User: What surface of the target does this antibody Fv cover?

Target sequence: IAEFARRRPAPDPAQATGLLTPRERDIVRLLAEGMSNSEIAAALHVEQSTVKSHLGRAMTKLGTRDRVQTVVWAYRTGVAGGA

Starting Fv: VH: QVQLVQSGAEVKKPGASVKVSCKASGYTFTDSLISWVRQAPGQGIEWMGWIIIKYNNYNYAQKVQGRVTMTTDRSTSTAYMDLRSLRSDDTAVYYCARGRETEDDGFYTIDTMDVWGQGTTVTVSS VL: DVVMTQSPLSLPVTLGQPASISCRSSQSVLNDFDTNFLNWFQQRPGQSPRRLIYKASNRASGVPDRFSGSGSGTDFTLKISRVEAEDVGFYYCMQDKYDPYTFGGGTKVEIK

Model: It covers neighbouring helices and a connecting loop on a response regulator transcription factor from Actinomycetes, possibly a single domain, mainly from target K52 to Q69. All structures and binding effects here come from computation rather than experiment. Numbering is sequential along each chain, and binder residues are marked heavy or light.

User: How does light Y101D fare?

Model: It ranks worse than the start. The CDR-L3 tyrosine only grazes target G63 and R65, and the aspartate candidate has no reliable placement, so the cause is unclear.

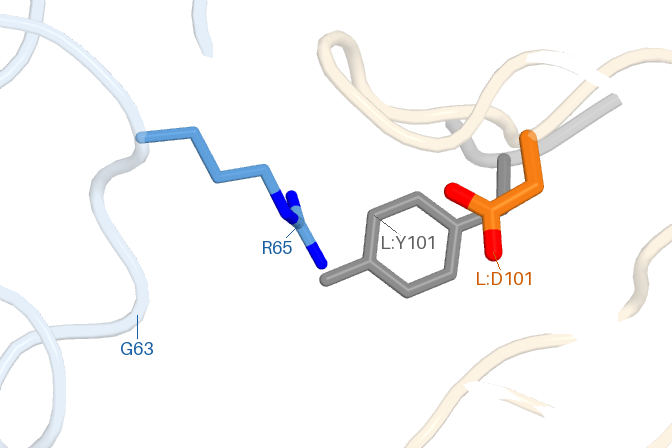
Light Y101D near target G63 and R65, with the old side chain gray, the new one orange and target residues blue. Throughout, dashed lines are the polar contacts of just the one model drawn; the text follows the consensus of the predictions, so the two can differ.

User: And light K97W?

Model: It is predicted to bind far worse. This CDR-L3 lysine lies against target R65 and D66, forms a salt bridge with the latter and hydrogen-bonds through its backbone to target Q69. Tryptophan cannot be placed confidently, but losing the charge pair while adding bulk is a plausible cause.

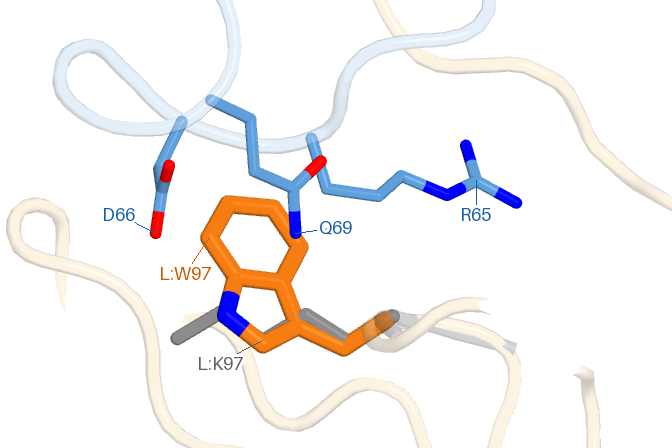
Light K97W, laid onto the earlier pose, with target R65, D66 and Q69.

User: What about heavy I52V with light Y101W?

Model: The pair comes out behind in the prediction. Heavy I52, in CDR-H2, brushes target T60, K61 and G63, and light Y101 is similarly marginal. The candidate's arrangement is uncertain, and neither replacement can be blamed alone.

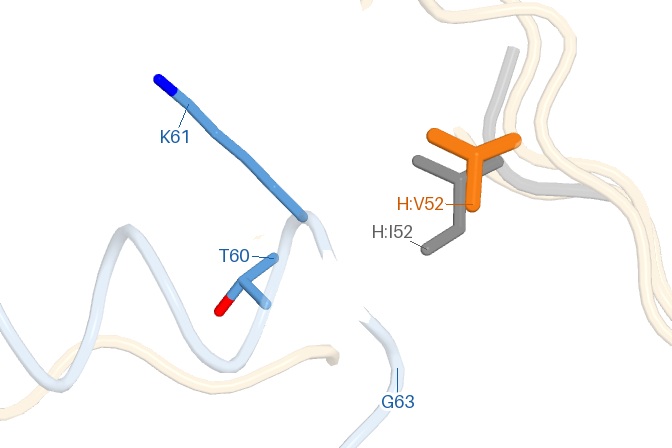
Heavy I52V with target T60, K61 and G63.

User: What does light F37S do?

Model: It ranks far worse. The CDR-L1 ring rests against target R65. No dependable pose emerges with serine, which is probably too small to support the arginine.

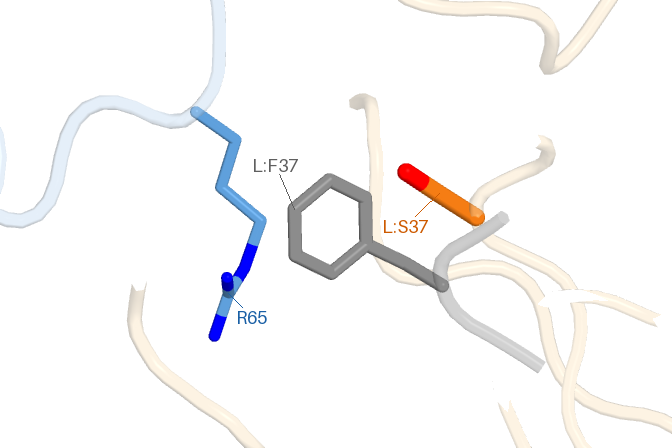
Light F37S with target R65.

User: And heavy N57I?

Model: This is a far poorer predicted binder. The CDR-H2 asparagine hydrogen-bonds to the backbone of target K61. Isoleucine's side chain cannot, which may explain the drop, though its placement is unresolved.

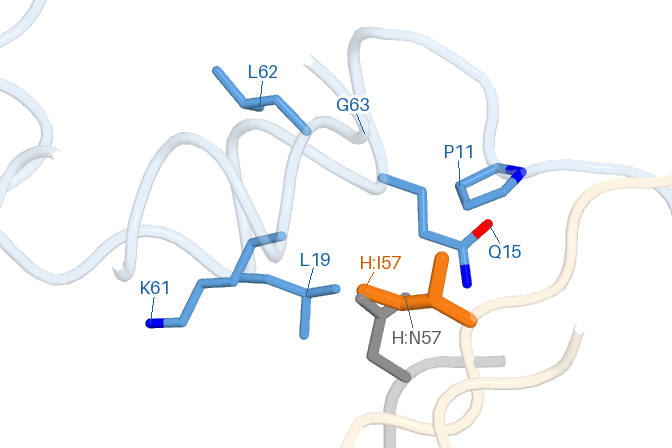
Heavy N57I with target L19, K61 and L62.

User: How about heavy I52K with light K97S?

Model: Together they are predicted to be harmful. Serine cannot keep the salt bridge to target D66, and the new lysine could bring positive charge near target K61. Either might matter, and the model offers no trustworthy geometry.

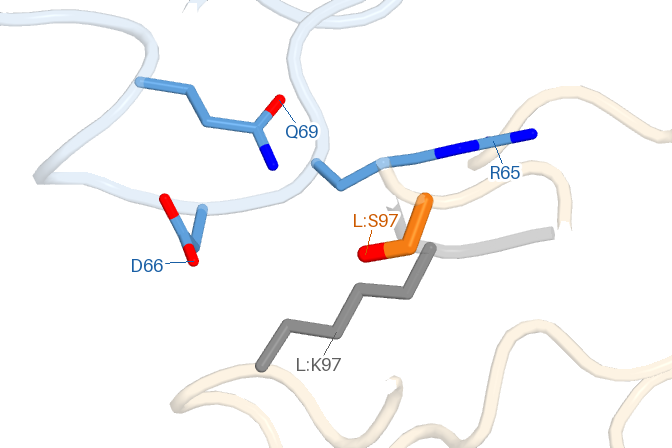
Light K97S with target R65, D66 and Q69.

User: What happens with heavy N59M?

Model: It ranks about level with the start. This CDR-H2 position trades a faint touch on target R8 for packing against target P9, without evident benefit.

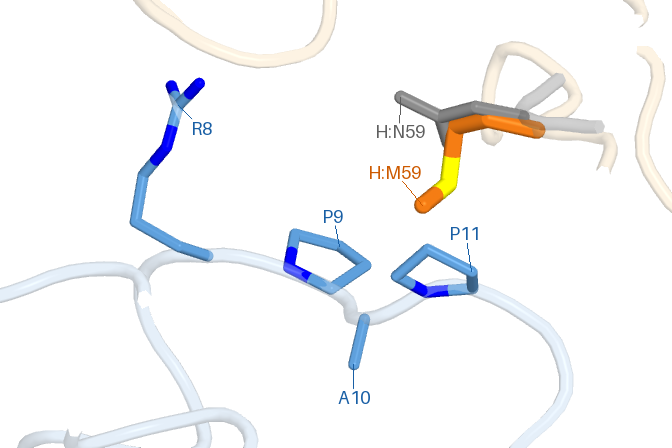
Heavy N59M with target R8 and P9.

User: And heavy F107S?

Model: It is predicted to be harmless. The CDR-H3 ring covers target K52 and G56, whereas serine hardly reaches that lysine. Light D32 gains contact with target D66, so the loss may be offset, or the ring may simply be dispensable.

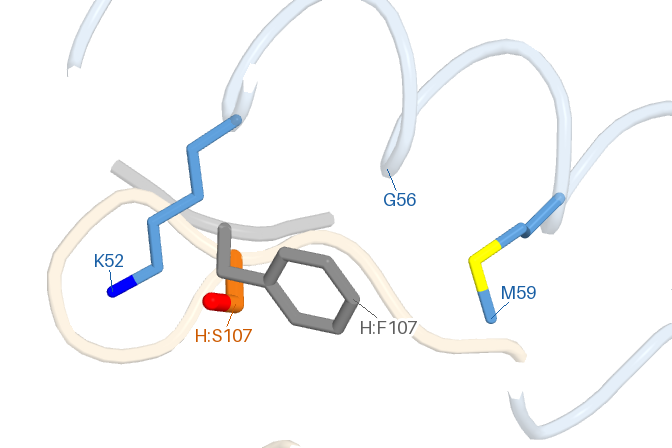
Heavy F107S with target K52, G56 and M59.

User: What about heavy D105A?

Model: The ranking barely moves. Neither side chain holds a lasting target contact from this CDR-H3 position.

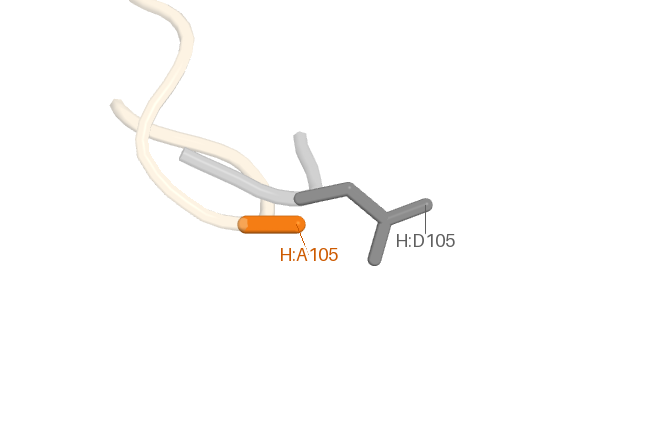
Heavy D105A, with no target residue close enough to draw.

User: How do heavy Y58R and light F37I fare together?

Model: They come out far behind in the prediction, without a credible pose. Heavy Y58, in CDR-H2, has no stable target contact, so suspicion falls on losing the light F37 ring against target R65. The pair cannot establish that, however.

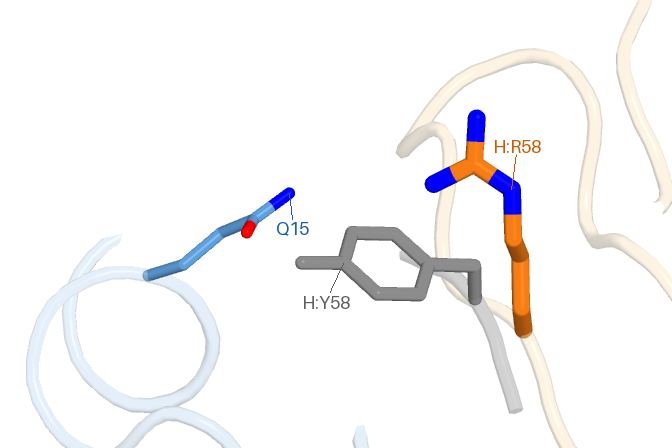
Heavy Y58R with target Q15.

User: And light D99Y?

Model: It is predicted to bind about as well as the start. The CDR-L3 aspartate skims target R8, while tyrosine hydrogen-bonds to the backbone of target G63. That gain may be cancelled as heavy E101 loses its bond to target T60 and light F33 leaves target K52.

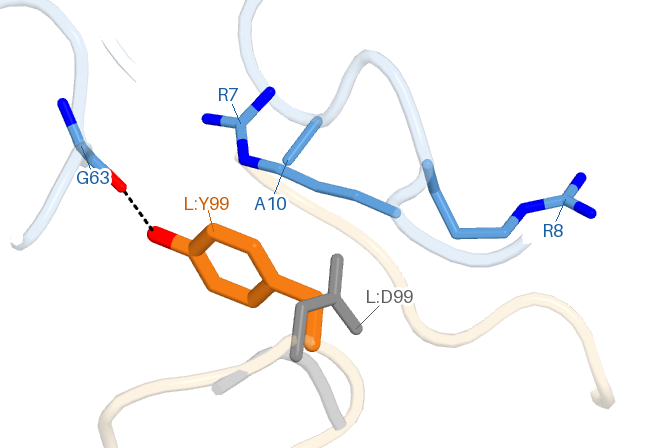
Light D99Y with target R7, R8 and G63.

User: What does light F37L do?

Model: It ranks about the same, so the start remains the best design so far. Leucine still lies against target R65, suggesting that suitably shaped hydrophobic bulk suffices; isoleucine, branching nearer the backbone, may fit less well. Light D32 gains contacts with target R67 and the like-charged D66, while light F33 and K97 lose some packing.

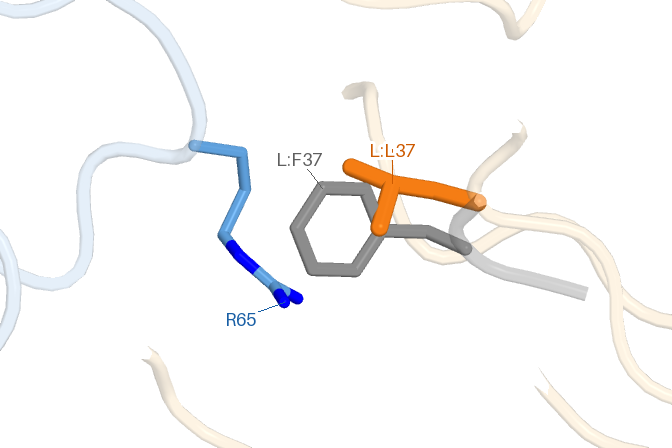
Light F37L with target R65.

User: What about heavy L33Q?

Model: It comes out ahead in the prediction and becomes the best design so far. Neither leucine nor glutamine steadily touches the target from this CDR-H1 position, so the contacts do not explain the gain.

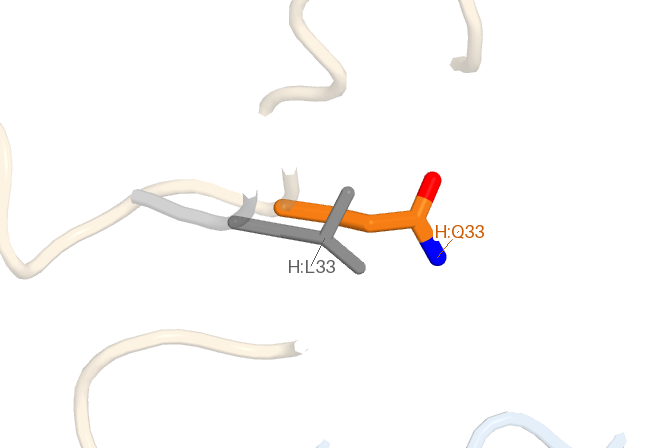
Heavy L33Q, with no target residue within drawing range.

User: And adding heavy I52L with light Y98H?

Model: The candidate ranks level with the best design so far. Leucine firms up a glancing contact with target K61, but heavy N57 loses a bond to the backbone of target L62. In CDR-L3, tyrosine grazes target D66 and Q69, and histidine only the latter.

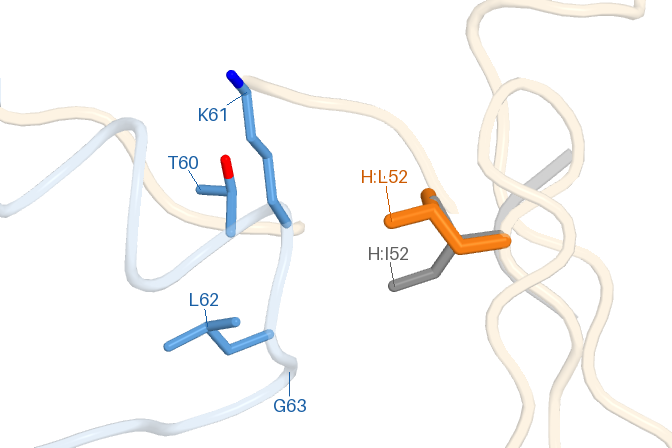
Heavy I52L with target T60, K61, L62 and G63.

User: How does light Y98W fare?

Model: Predicted binding is essentially unchanged. Tryptophan exchanges those faint contacts for packing against target F4, and framework light D1 gains a salt bridge with target R7. Added contacts need not improve a design.

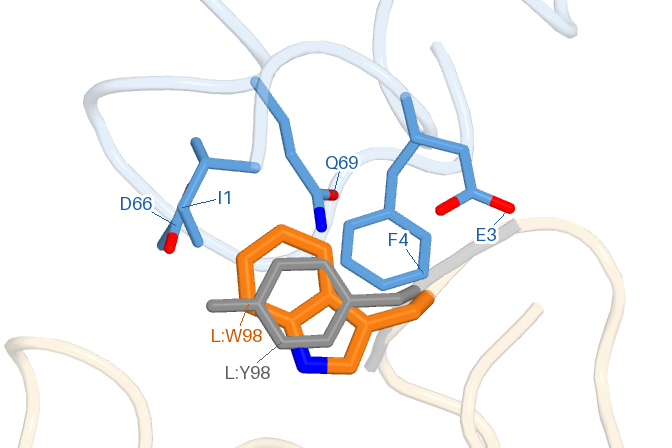
Light Y98W with target F4, D66 and Q69.

User: And heavy I110Y?

Model: It ranks worse. Both CDR-H3 residues rest on target T60 and bond through their backbone to target R65. The larger ring may disturb its neighbours: despite new contacts along the loop, heavy E101 loses its hydrogen bond to target T60, heavy F107 leaves target K52, and light F33 leaves target L55.

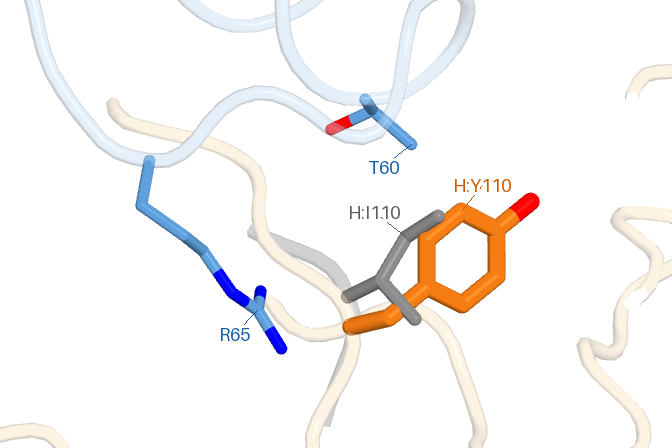
Heavy I110Y with target T60 and R65.

User: What about heavy F107L with heavy Y108P?

Model: This is a better predicted binder, and both replacements are carried forward. Leucine keeps contact with target K52 and G56 but gives up M59. Proline loses tyrosine's hydrogen bond to target R57, yet lies across target S53, G56 and R57.

Hydrogen bonds appear from heavy D105 to target K52, heavy T109 to target R65, and light D32 to target R67. Those to target T60 and L62 disappear, as does packing against target L55. Proline may stiffen CDR-H3 against the helix where glycine leaves room, but neither replacement is tested alone.

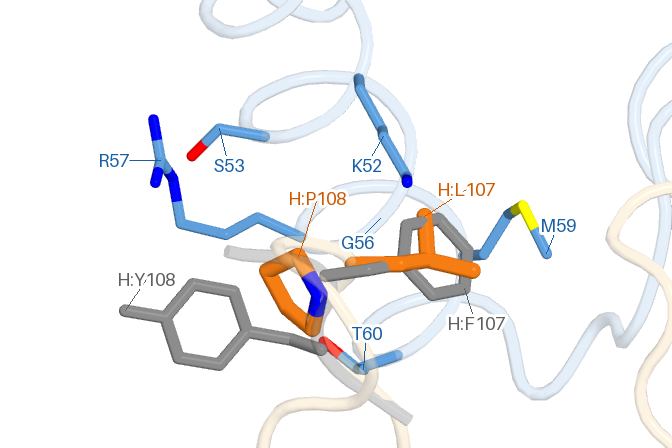
Heavy F107L and Y108P with target K52, S53, G56 and R57.

User: And light T35I with light A60D?

Model: They rank about the same and are not kept. Neither position, in CDR-L1 and CDR-L2 respectively, engages the target before or after. The new bonds from heavy T109 and light D32 vanish, suggesting that these are not essential.

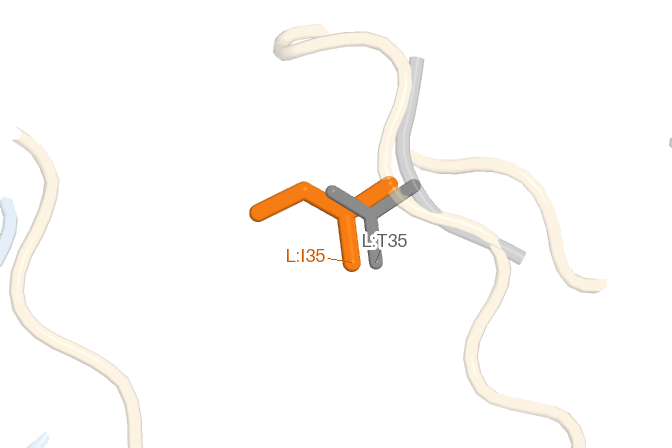
Light T35I, with no target residue near enough to show.

User: Which design is best overall?

Model: The one carrying heavy L33Q, F107L and Y108P. It ranks far better than the start, with moderate confidence in its predicted interface.

Its sequence: VH: QVQLVQSGAEVKKPGASVKVSCKASGYTFTDSQISWVRQAPGQGIEWMGWIIIKYNNYNYAQKVQGRVTMTTDRSTSTAYMDLRSLRSDDTAVYYCARGRETEDDGLPTIDTMDVWGQGTTVTVSS VL: DVVMTQSPLSLPVTLGQPASISCRSSQSVLNDFDTNFLNWFQQRPGQSPRRLIYKASNRASGVPDRFSGSGSGTDFTLKISRVEAEDVGFYYCMQDKYDPYTFGGGTKVEIK

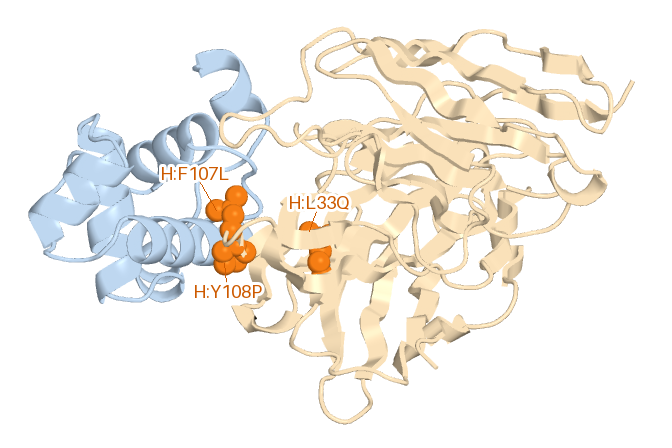
The whole final complex, with the target pale blue, the binder pale orange and side chains that differ from the start as orange spheres.

User: What does this target want from a binder?

Model: The predictions favor surrounding target R65, with phenylalanine or leucine at light 37, a negative charge at light D96, and hydrogen bonds from light N31 and the heavy I110 backbone. Beside it, they favor positive light K97 opposite target D66. Heavy N57 supplies a polar partner for the target K61 backbone, while aromatic heavy W50 and Y55 cover target G63, L19 and K61, though these rings are never varied.

Along the helix around target G56, the predictions favor leucine and proline together at heavy 107 and 108. They also prefer glutamine to leucine at heavy 33, for no visible reason. They disfavor serine at light 37, tryptophan at light 97, aspartate at light 101, isoleucine at heavy 57 and tyrosine at heavy 110. Extra packing near the target's N-terminus brings no predicted gain.